# Reading an antibody interface, edit by edit

The target is a DUF413 domain-containing protein from Alteromonadales, possibly just one domain of it. The site combines helical surface with neighbouring loops, mixing hydrophobic and charged side chains. The binder is an antibody Fv, with its heavy and light chains each numbered sequentially.

Target sequence: MELLHGFVKTSNFYDDINFPNGFNRSGHFTIQESELLTQVGRRLFVLEQGIDVPNNQVEQNFLQTCNHEKDSETKVERLWQKYKKLTQKRAIHTLSATAKSTNQDNYSETEDSY

Starting design: VH: QVQLQQSDAELVKPGASVKISCKASGYLSLHKERHWAKQKPEQGLEWIGYIDLGTGSTKYNEKFKGKATLTADKSSSTAYMQLNSLTSEDSAVYFCKRHWSRHWGQGTTLTVSS VL: DIQMTQSPASLSVSVGETVTITCRASENIGNDLAWYQQKQGKSPQLLVYAANNLVDGVPSRFSGSGSGTQYSLKINSLQSEDFGSYYCQHSSKSSLTFGGGTRLEIK

The predicted pose of the binder on its target:
């Protein structure tokens, strides 16, 4: 089983709903943060939602931060909390991405650097 | 595969009360949310309510307020649902689950019969 | 309260056919939508999460799609083990809403 930053490796993570131009071009994430979130974000989501269980201690520690049983200590753990805060606000404001929709919180509308 | 473990089937008379349990073990205990759903024979699923084992917070579907009471024992990772003033309309299978979960409880069949 | 309208309520189809089941939300739900399969007498099993992510081990003939208020589950080349009931589920932070279900029967 292959690991990436201590997490089970998955396909890349994207969030076209909340970040239609990608994480890097949103203005909310550095290049390094965007790469990390793309690499592990799918696994983090799956663990947090309970779709799958932790495979190792790094993943268990991450889940404990999701449960508020410990503070975020790693870059990955802090990054996920940042992503959750941004997507909660953004989900509220991205009702219908069609012509009438104007994003009132413009922190994530920049384009993906790919 | 690990599951949420629910208490055994119940056969009860109208007017009685019943208390159904839902225990998590292993990695499943890391997720503190427990949702409850009702399914009558050959019918769809209805959400009853939710409890957070960490905080004790609850939220109920309005349809089930007064019918269902959700409690928890944090130390044993066990959620409970009490159903009061039972009628034949309460005869159903009751499931506990997490948010978007591969891990549902096995279901507890409740039969209310005179 | 968000309401989920699932259609069709039932379908009789043959092995090998392609099936599409839809769920319409009363408002934009931001891809917070899951699909479940339930065999008679069993707990529901998660097929798709976050609208279009297939759970590991679920056959690739299943796919989820949609956004905003309109979502679909597609089953290509139906197999005999695919018969049963299907449910969509929307979830908010602390609550769940199920669609009315679709009963898929062999013809």
């Amino acid at each position: 089983m292959e690991l990436l930053h201590g997490f089970v490796k998955t396909s890349n993570f994207y969030d076209d709903i909340n970040f239609p131009n990608g994480f890097n071009r949103s203005g909310h994430f550095t290049i390094q943060e965007s790469e990390l979130l793309t690499q592990v974000g799918r696994r983090l989501f799956v663990l947090e939602q309970g779709i799958d269980v932790p495979n190792n201690q790094v993943e268990q520690n991450f889940l404990q931060t999701c449960n508020h049983e410990k503070d975020s200590e790693t870059k990955v753990e802090r990054l996920w909390q940042k992503y959750k805060k941004l997507t909660q606000k953004r989900a509220i404001h991205t009702l219908s991405a069609t012509a009438k929709s104007t994003n009132q919180d413009n922190y994530s509308e920049t384009e993906d650097s790919y | 595969q690990v599951q949420l473990q629910q208490s055994d089937a119940e056969l009860v008379k109208p007017g009685a009360s019943v208390k159904i349990s839902c225990k998590a073990s292993g990695y499943l205990s890391l997720h503190k949310e427990r949702h409850w759903a009702k399914q009558k024979p050959e019918q769809g699923l209805e959400w009853i309510g939710y409890i957070d084992l960490g905080t004790g917070s609850t939220k109920y579907n309005e349809k089930f307020k007064g019918k269902a009471t959700l409690t928890a024992d944090k130390s044993s990772s066990t959620a409970y649902m009490q159903l009061n003033s039972l009628t034949s309309e309460d005869s159903a299978v009751y499931f506990c689950k997490r948010h978007w979960s591969r891990h549902w409880g096995q279901g507890t069949t409740l039969t209310v019969s005179s | 309260d968000i309401q989920m309208t699932q259609s069709p309520a039932s379908l009789s189809v043959s092995v090998g056919e392609t099936v599409t089941i839809t769920c319409r939300a009363s408002e934009n739900i931001g891809n917070d939508l899951a699909w479940y399969q339930q065999k008679q007498g069993k707990s529901p099993q998660l097929l798709v999460y976050a609208a279009n992510n297939l759970v590991d081990g679920v056959p690739s003939r299943f796919s989820g799609s949609g956004s905003g208020t309109q979502y679909s589950l597609k089953i290509n080349s139906l197999q005999s083990e695919d018969f049963g009931s299907y449910y969509c589920q929307h979830s908010s932070k602390s609550s769940l809403t199920f669609g009315g279900g679709t009963r898929l029967e062999i013809k």

All structures and outcomes here are computed, with no measured affinity behind them.

Binder residues are always marked heavy or light; other numbered residues are the target's. At the start, heavy Tyr27, Leu30 and His31 cover a stretch from Leu47 to Asn67, while heavy Trp100, heavy Arg102, light Leu46 and light Tyr49 surround Ile51. This design is the current lead until a mutant outranks it.

## 1. Heavy 32 and 102

What happens on changing heavy lysine 32 to phenylalanine in CDR-H1 and heavy arginine 102 to glutamate in CDR-H3?

Result: The mutant ranks worse. The lysine formed a salt bridge with Glu69 and the arginine lay against Ile51; now the model cannot place the binder reliably. Losing positive charge near acidic residues may hurt, but the edits cannot be separated.

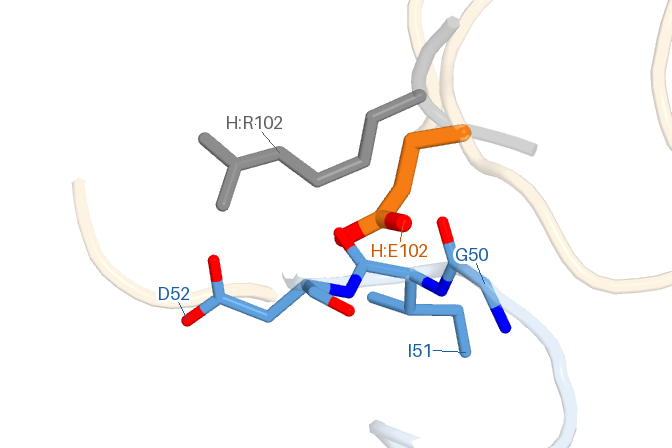
Heavy arginine 102 to glutamate, overlaid on the earlier pose near Ile51 and Asp52, with the old side chain gray, the new orange and the target blue. The close-ups each come from a single predicted structure, whose polar contacts are dashed; only those that persist from model to model count as bonds in the text.

## 2. Heavy 102 and light 49

How about heavy arginine 102 to aspartate with light tyrosine 49 to isoleucine, a framework edit?

Result: It comes out behind in the prediction. Both original residues touched Ile51, and the tyrosine also covered Phe45 and Val46. No dependable pose emerges, so the cause is uncertain.

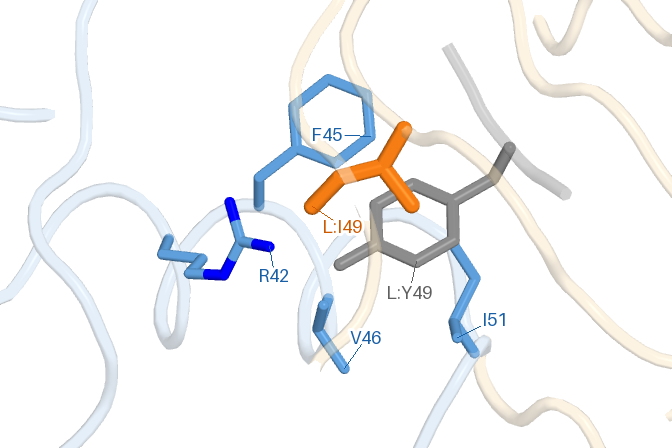
Light tyrosine 49 to isoleucine, with Phe45, Val46 and Ile51.

## 3. Heavy 99 and light 51

What follows from heavy histidine 99 to threonine in CDR-H3 and light alanine 51 to arginine in CDR-L2?

Result: The mutant ranks better and becomes the current lead, carrying both edits. Heavy 99 has no lasting contact either way, but the long arginine reaches Ile17, which alanine did not. As the binder resettles, heavy His31 meets Glu48 and light Asn31 hydrogen-bonds to Asp15. The arginine is a plausible contributor, though not isolated here.

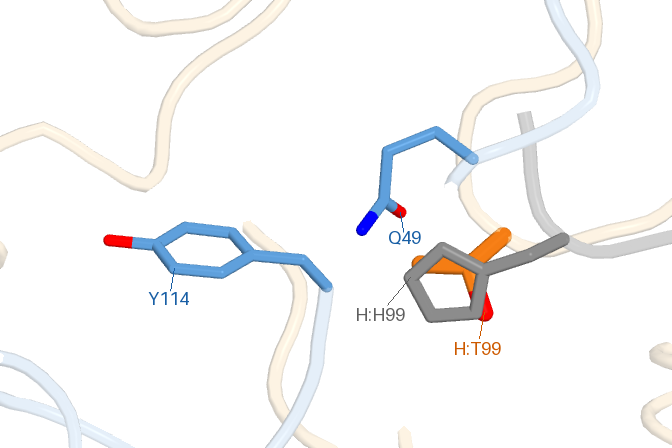
Heavy histidine 99 to threonine, with Gln49 and Tyr114.

## 4. Heavy 102 and light 30

How does heavy arginine 102 to tyrosine fare with light glycine 30 to phenylalanine in CDR-L1?

Result: It scores below the current lead. Tyrosine keeps the Ile51 contact, and phenylalanine only grazes Ile17, as glycine did. The binder moves, losing its links to Glu48 and Asp15, with no new contact from the rings to compensate.

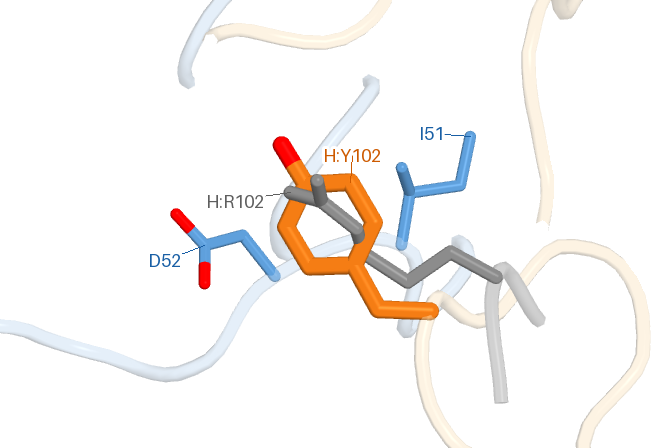
Heavy arginine 102 to tyrosine, with Ile51 and Asp52.

## 5. Heavy 31

What does heavy histidine 31 to asparagine do in CDR-H1?

Result: The ranking is about level, so the current lead stays. Histidine hydrogen-bonded to the Glu48 backbone and rested against Glu48 and Leu63. Asparagine merely brushes Glu48 and Asn67 in an altered pose. The contacts do not explain why this costs so little.

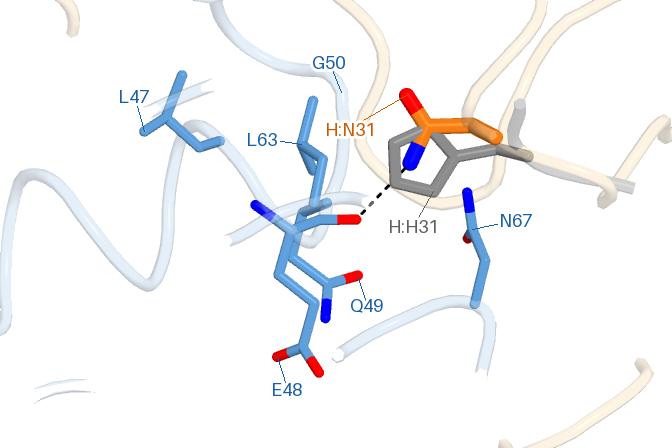
Heavy histidine 31 to asparagine, with Glu48, Leu63 and Asn67.

## 6. Light 29 and 30

What if CDR-L1 takes light isoleucine 29 to tyrosine and light glycine 30 to aspartate?

Result: By the model, this mutant is less likely to bind. Light 29 stays off the target and light 30 still skims Ile17, but the binder moves and light Asn31 loses its bond to Asp15. The edits may disturb the loop's shape.

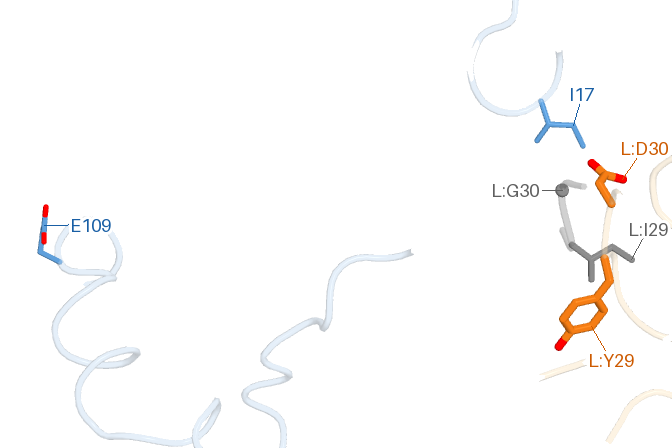
Light isoleucine 29 to tyrosine and glycine 30 to aspartate, with Ile17 and Glu109.

## 7. Light 29

And light isoleucine 29 to valine?

Result: It roughly ties with the current lead and is not kept. Neither side chain holds the target. In a changed pose, light Tyr49 gains a hydrogen bond to Arg42, perhaps offsetting the lost Asp15 bond and looser fit against Glu48.

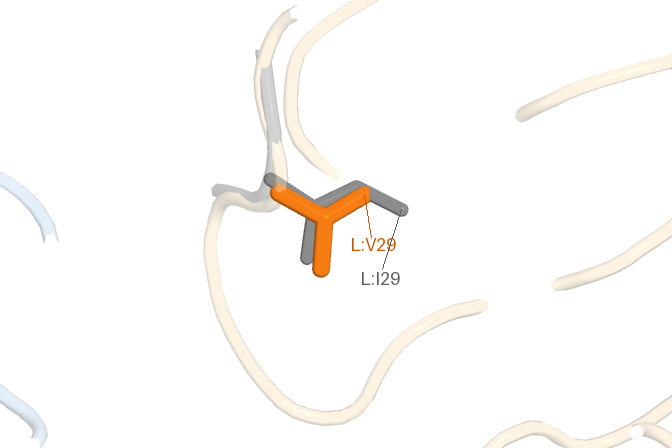
Light isoleucine 29 to valine, with the old binder overlaid on the new pose and no target residue close enough to draw.

## 8. Light 92

What comes of light serine 92 to aspartate in CDR-L3?

Result: The prediction is essentially unchanged, and the current lead stands. The binder moves, but neither residue engages the target, so the added charge seems to have no partner.

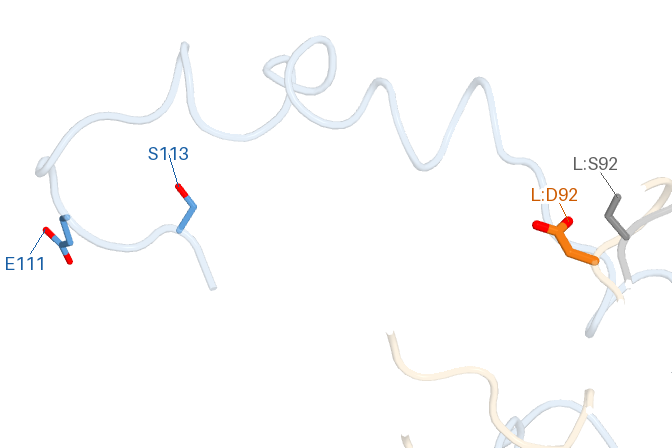
Light serine 92 to aspartate, with Glu111 and Ser113.

## 9. Light 29

How does light isoleucine 29 to tyrosine fare alone?

Result: It is inferior by the score. Isoleucine had no stable target contact, yet with tyrosine the binder's placement becomes uncertain. Since valine is tolerated, this position probably supports the loop and suits a compact, branched side chain.

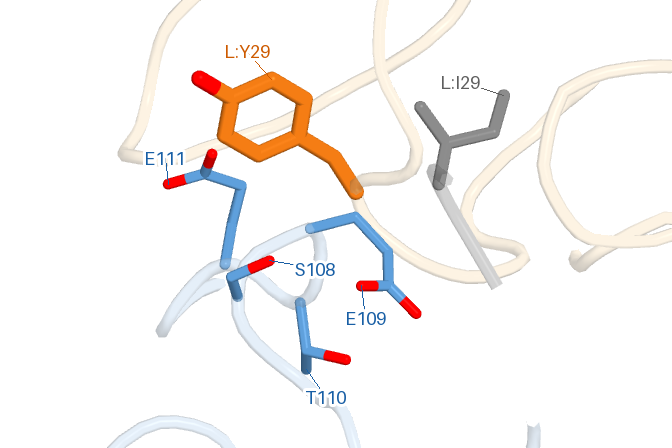
Light isoleucine 29 to tyrosine, overlaid on the earlier pose near Glu109, Thr110 and Glu111.

## 10. Light 51

What about light arginine 51 to leucine?

Result: The mutant ranks worse. Arginine lay along Ile17, whereas leucine hardly reaches it, and the repositioned binder loses packing against Glu48 and the Asp15 bond. Hydrophobicity alone seems insufficient; arginine's length and charge probably suit this acidic loop.

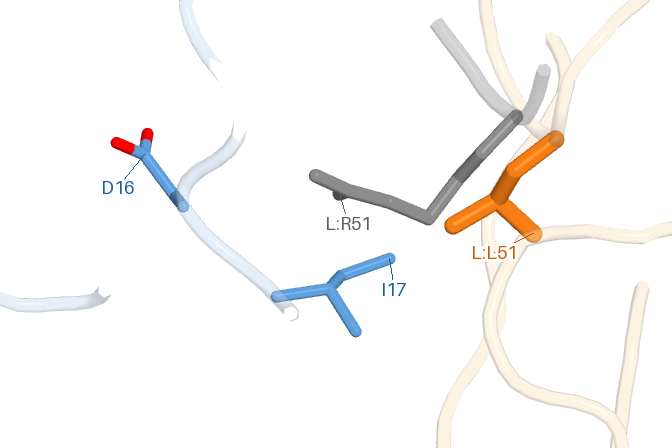
Light arginine 51 to leucine, with Asp16 and Ile17.

## 11. Light 30 and 53

Where do light glycine 30 to arginine and, in CDR-L2, light asparagine 53 to glutamate leave the design?

Result: They leave it behind in the prediction. Glycine grazed Ile17 and asparagine hydrogen-bonded to Arg42. Glutamate could in principle pair with that arginine, but the model finds no trustworthy arrangement in which to check.

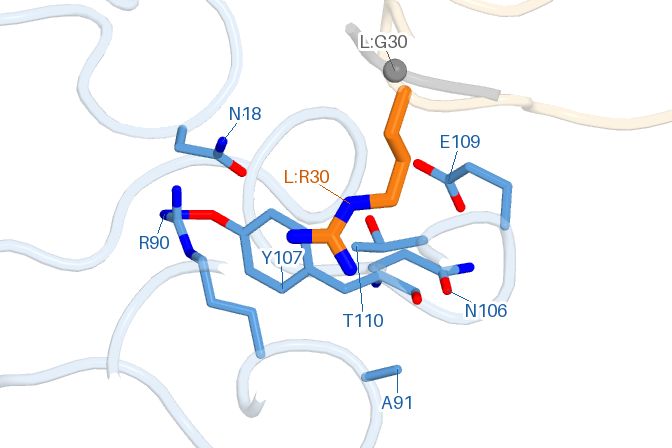
Light glycine 30 to arginine, overlaid on the earlier pose near Asn18, Tyr107 and Glu109.

## 12. Heavy 33 and light 49

What is the effect of heavy glutamate 33 to aspartate in CDR-H1 with light tyrosine 49 to histidine?

Result: This mutant scores below the current lead. The glutamate had no regular target partner, while the tyrosine covered Phe45, Val46 and Ile51. The new pose is unreliable. A smaller, more polar ring may suit that patch poorly, though either edit could be responsible.

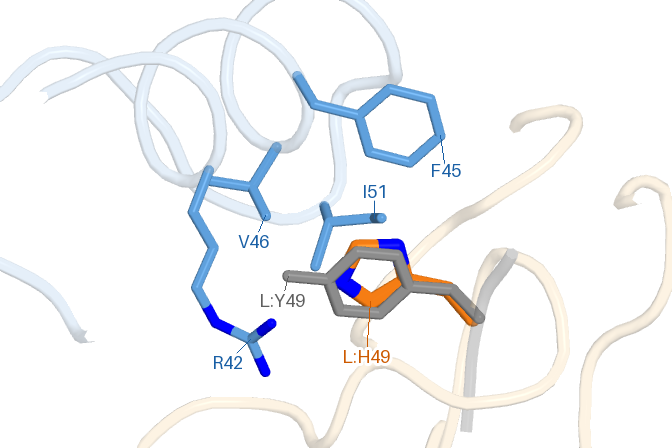
Light tyrosine 49 to histidine, with Phe45, Val46 and Ile51.

## 13. Light 53

What happens with light asparagine 53 to phenylalanine?

Result: It ranks far better and becomes the current lead. The hydrogen bond to Arg42 gives way to a ring nestled against both Phe13 and Arg42. Aromatic rings pack well against other rings and arginine's flat, charged end, which probably explains the gain. It comes even though the binder moves and heavy His31 lets go of Glu48.

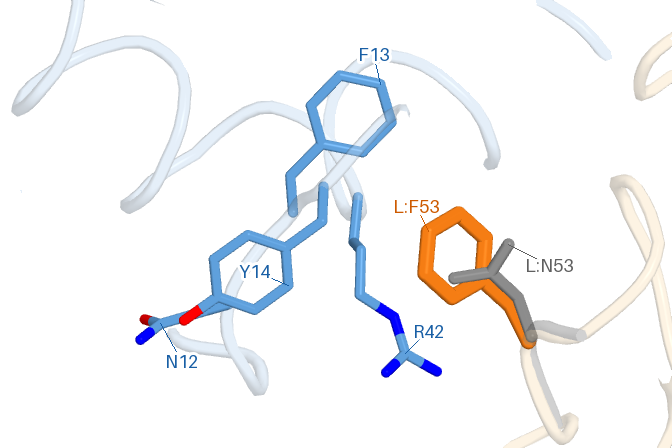
Light asparagine 53 to phenylalanine, with Phe13 and Arg42.

## 14. Heavy 102 and light 53

How does heavy arginine 102 to tyrosine combine with light phenylalanine 53 to glutamate?

Result: The mutant is far inferior by the score. Tyrosine still touches Ile51. Glutamate forms a salt bridge with Arg42 but gives up the packing against it and Phe13. The charge pair seems a poor substitute for the ring, though the heavy edit may share the blame.

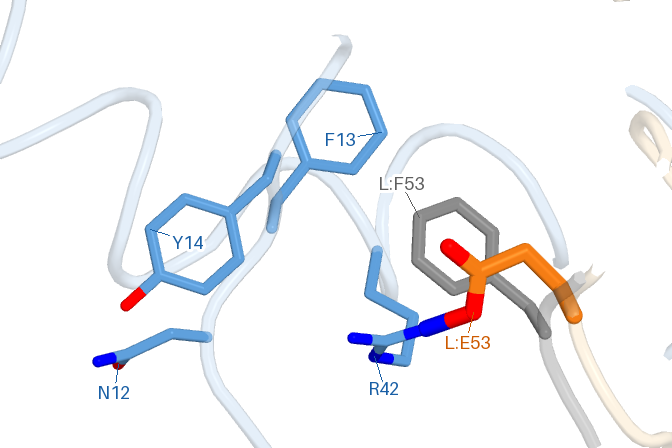
Light phenylalanine 53 to glutamate, with Phe13 and Arg42.

## 15. Light 94

What does light serine 94 to glutamate do in CDR-L3?

Result: It scores about even, leaving the current lead in place. Neither residue makes a lasting target contact, which fits a position outside the interface.

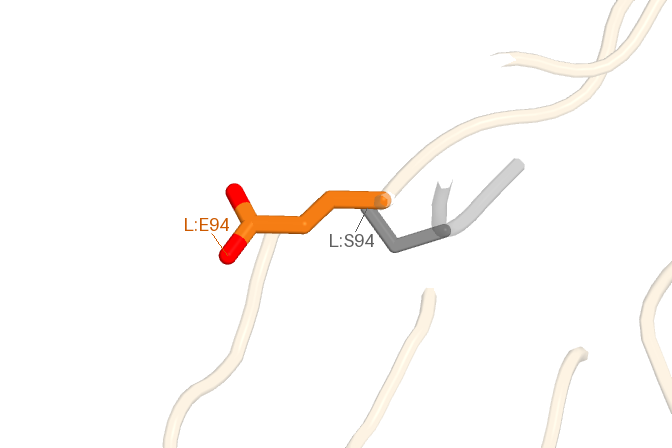
Light serine 94 to glutamate, with no target residue close enough to draw.

## 16. Heavy 99 and 101

What if CDR-H3 takes heavy threonine 99 to asparagine and heavy serine 101 to alanine?

Result: The mutant comes out ahead in the prediction, and both edits enter the current lead. Neither position holds the target before or after, but heavy Val2 now meets Val53. The edits flank heavy Trp100 and may adjust its loop; the contacts alone do not settle it.

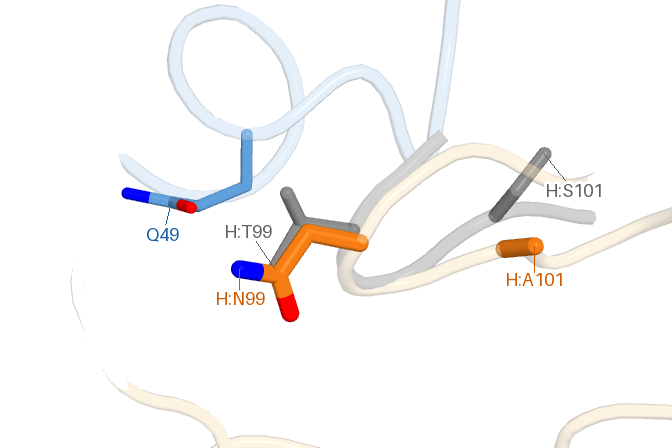
Heavy threonine 99 to asparagine and serine 101 to alanine, with Gln49.

## 17. Light 49 and 53

What follows from light tyrosine 49 to isoleucine with light phenylalanine 53 to tyrosine?

Result: The model rates it far less likely to bind. Isoleucine keeps Phe45 and Ile51 but loses Val46. The new tyrosine hydrogen-bonds to Arg42 and touches it and Val46, abandoning Phe13.

As the binder moves, heavy Trp100 leaves Phe45 and Ile51, heavy His31 loses a bond to the Leu47 backbone, and light Asp56 nears the like-charged Asp52. Heavy Arg102 gains a bond to the Ile51 backbone, apparently too little to offset what the paired edits disrupt.

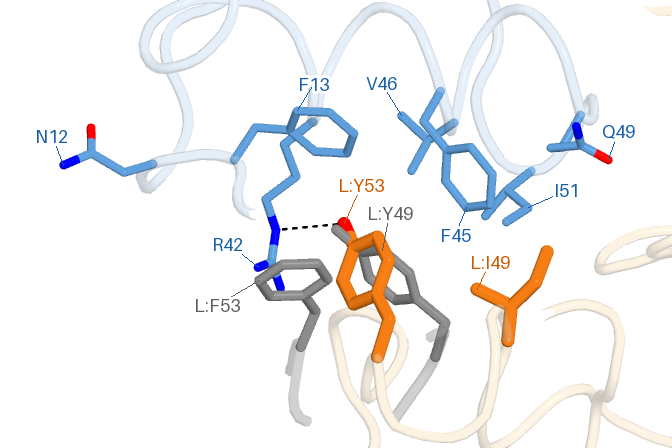
Light tyrosine 49 to isoleucine and phenylalanine 53 to tyrosine, with Phe13, Arg42, Phe45, Val46 and Ile51.

## 18. Light 91

How does light serine 91 to aspartate fare in CDR-L3?

Result: It ranks worse. The binder changes position, yet neither residue engages the target, so the contacts leave this unexplained.

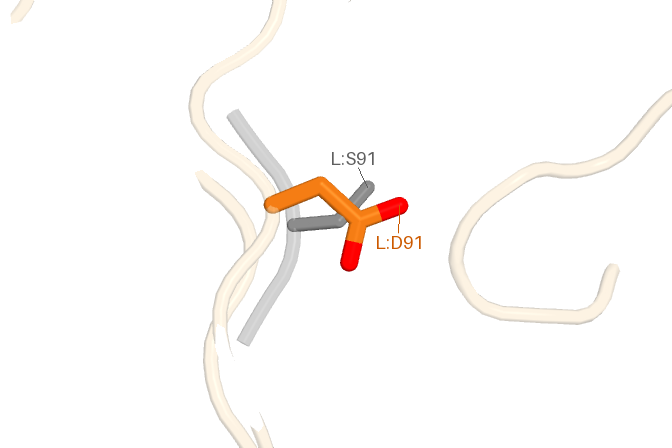
Light serine 91 to aspartate, with no target residue close enough to draw.

## The final design

Mutant 16 is the best overall, ranking far better than the start with a confidently predicted interface. It carries heavy Asn99 and Ala101 and light Arg51 and Phe53.

Final design: VH: QVQLQQSDAELVKPGASVKISCKASGYLSLHKERHWAKQKPEQGLEWIGYIDLGTGSTKYNEKFKGKATLTADKSSSTAYMQLNSLTSEDSAVYFCKRNWARHWGQGTTLTVSS VL: DIQMTQSPASLSVSVGETVTITCRASENIGNDLAWYQQKQGKSPQLLVYARNFLVDGVPSRFSGSGSGTQYSLKINSLQSEDFGSYYCQHSSKSSLTFGGGTRLEIK

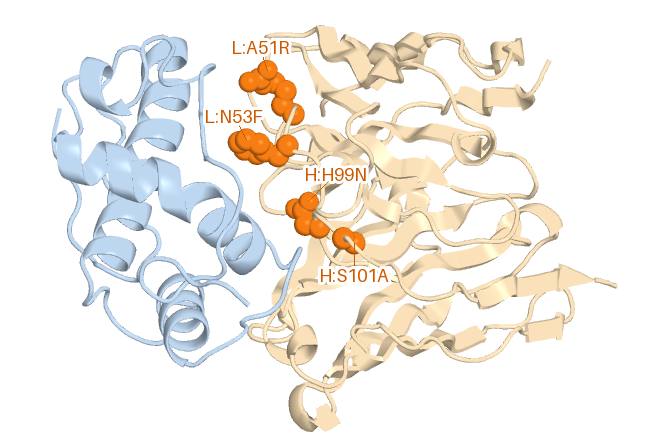
The final complex, with the target pale blue, the binder pale orange and side chains that differ from the start as orange spheres.

## What this target wants

The predictions favor aromatic cover for the hydrophobic patch: light Tyr49 over Phe45, Val46 and Ile51, with heavy Trp100 and light Leu46 alongside. Phenylalanine at light 53, against Phe13 and Arg42, gives the clearest single gain. Heavy Tyr27 and Leu30 extend the packing across Val53, Pro54 and Leu63.

They also favor long, positive side chains beside the acidic loops. In the final model, light Arg51 lies along Ile17 and pairs with Asp16, while heavy Arg102 lies along Ile51 and pairs with Asp52.

The predictions discourage tyrosine at light 29, leucine at light 51 and aspartate at light 91. Replacing light Tyr49, light Gly30 or heavy Arg102, or putting glutamate at light 53, also ranks worse every time, although these edits are only tested in pairs.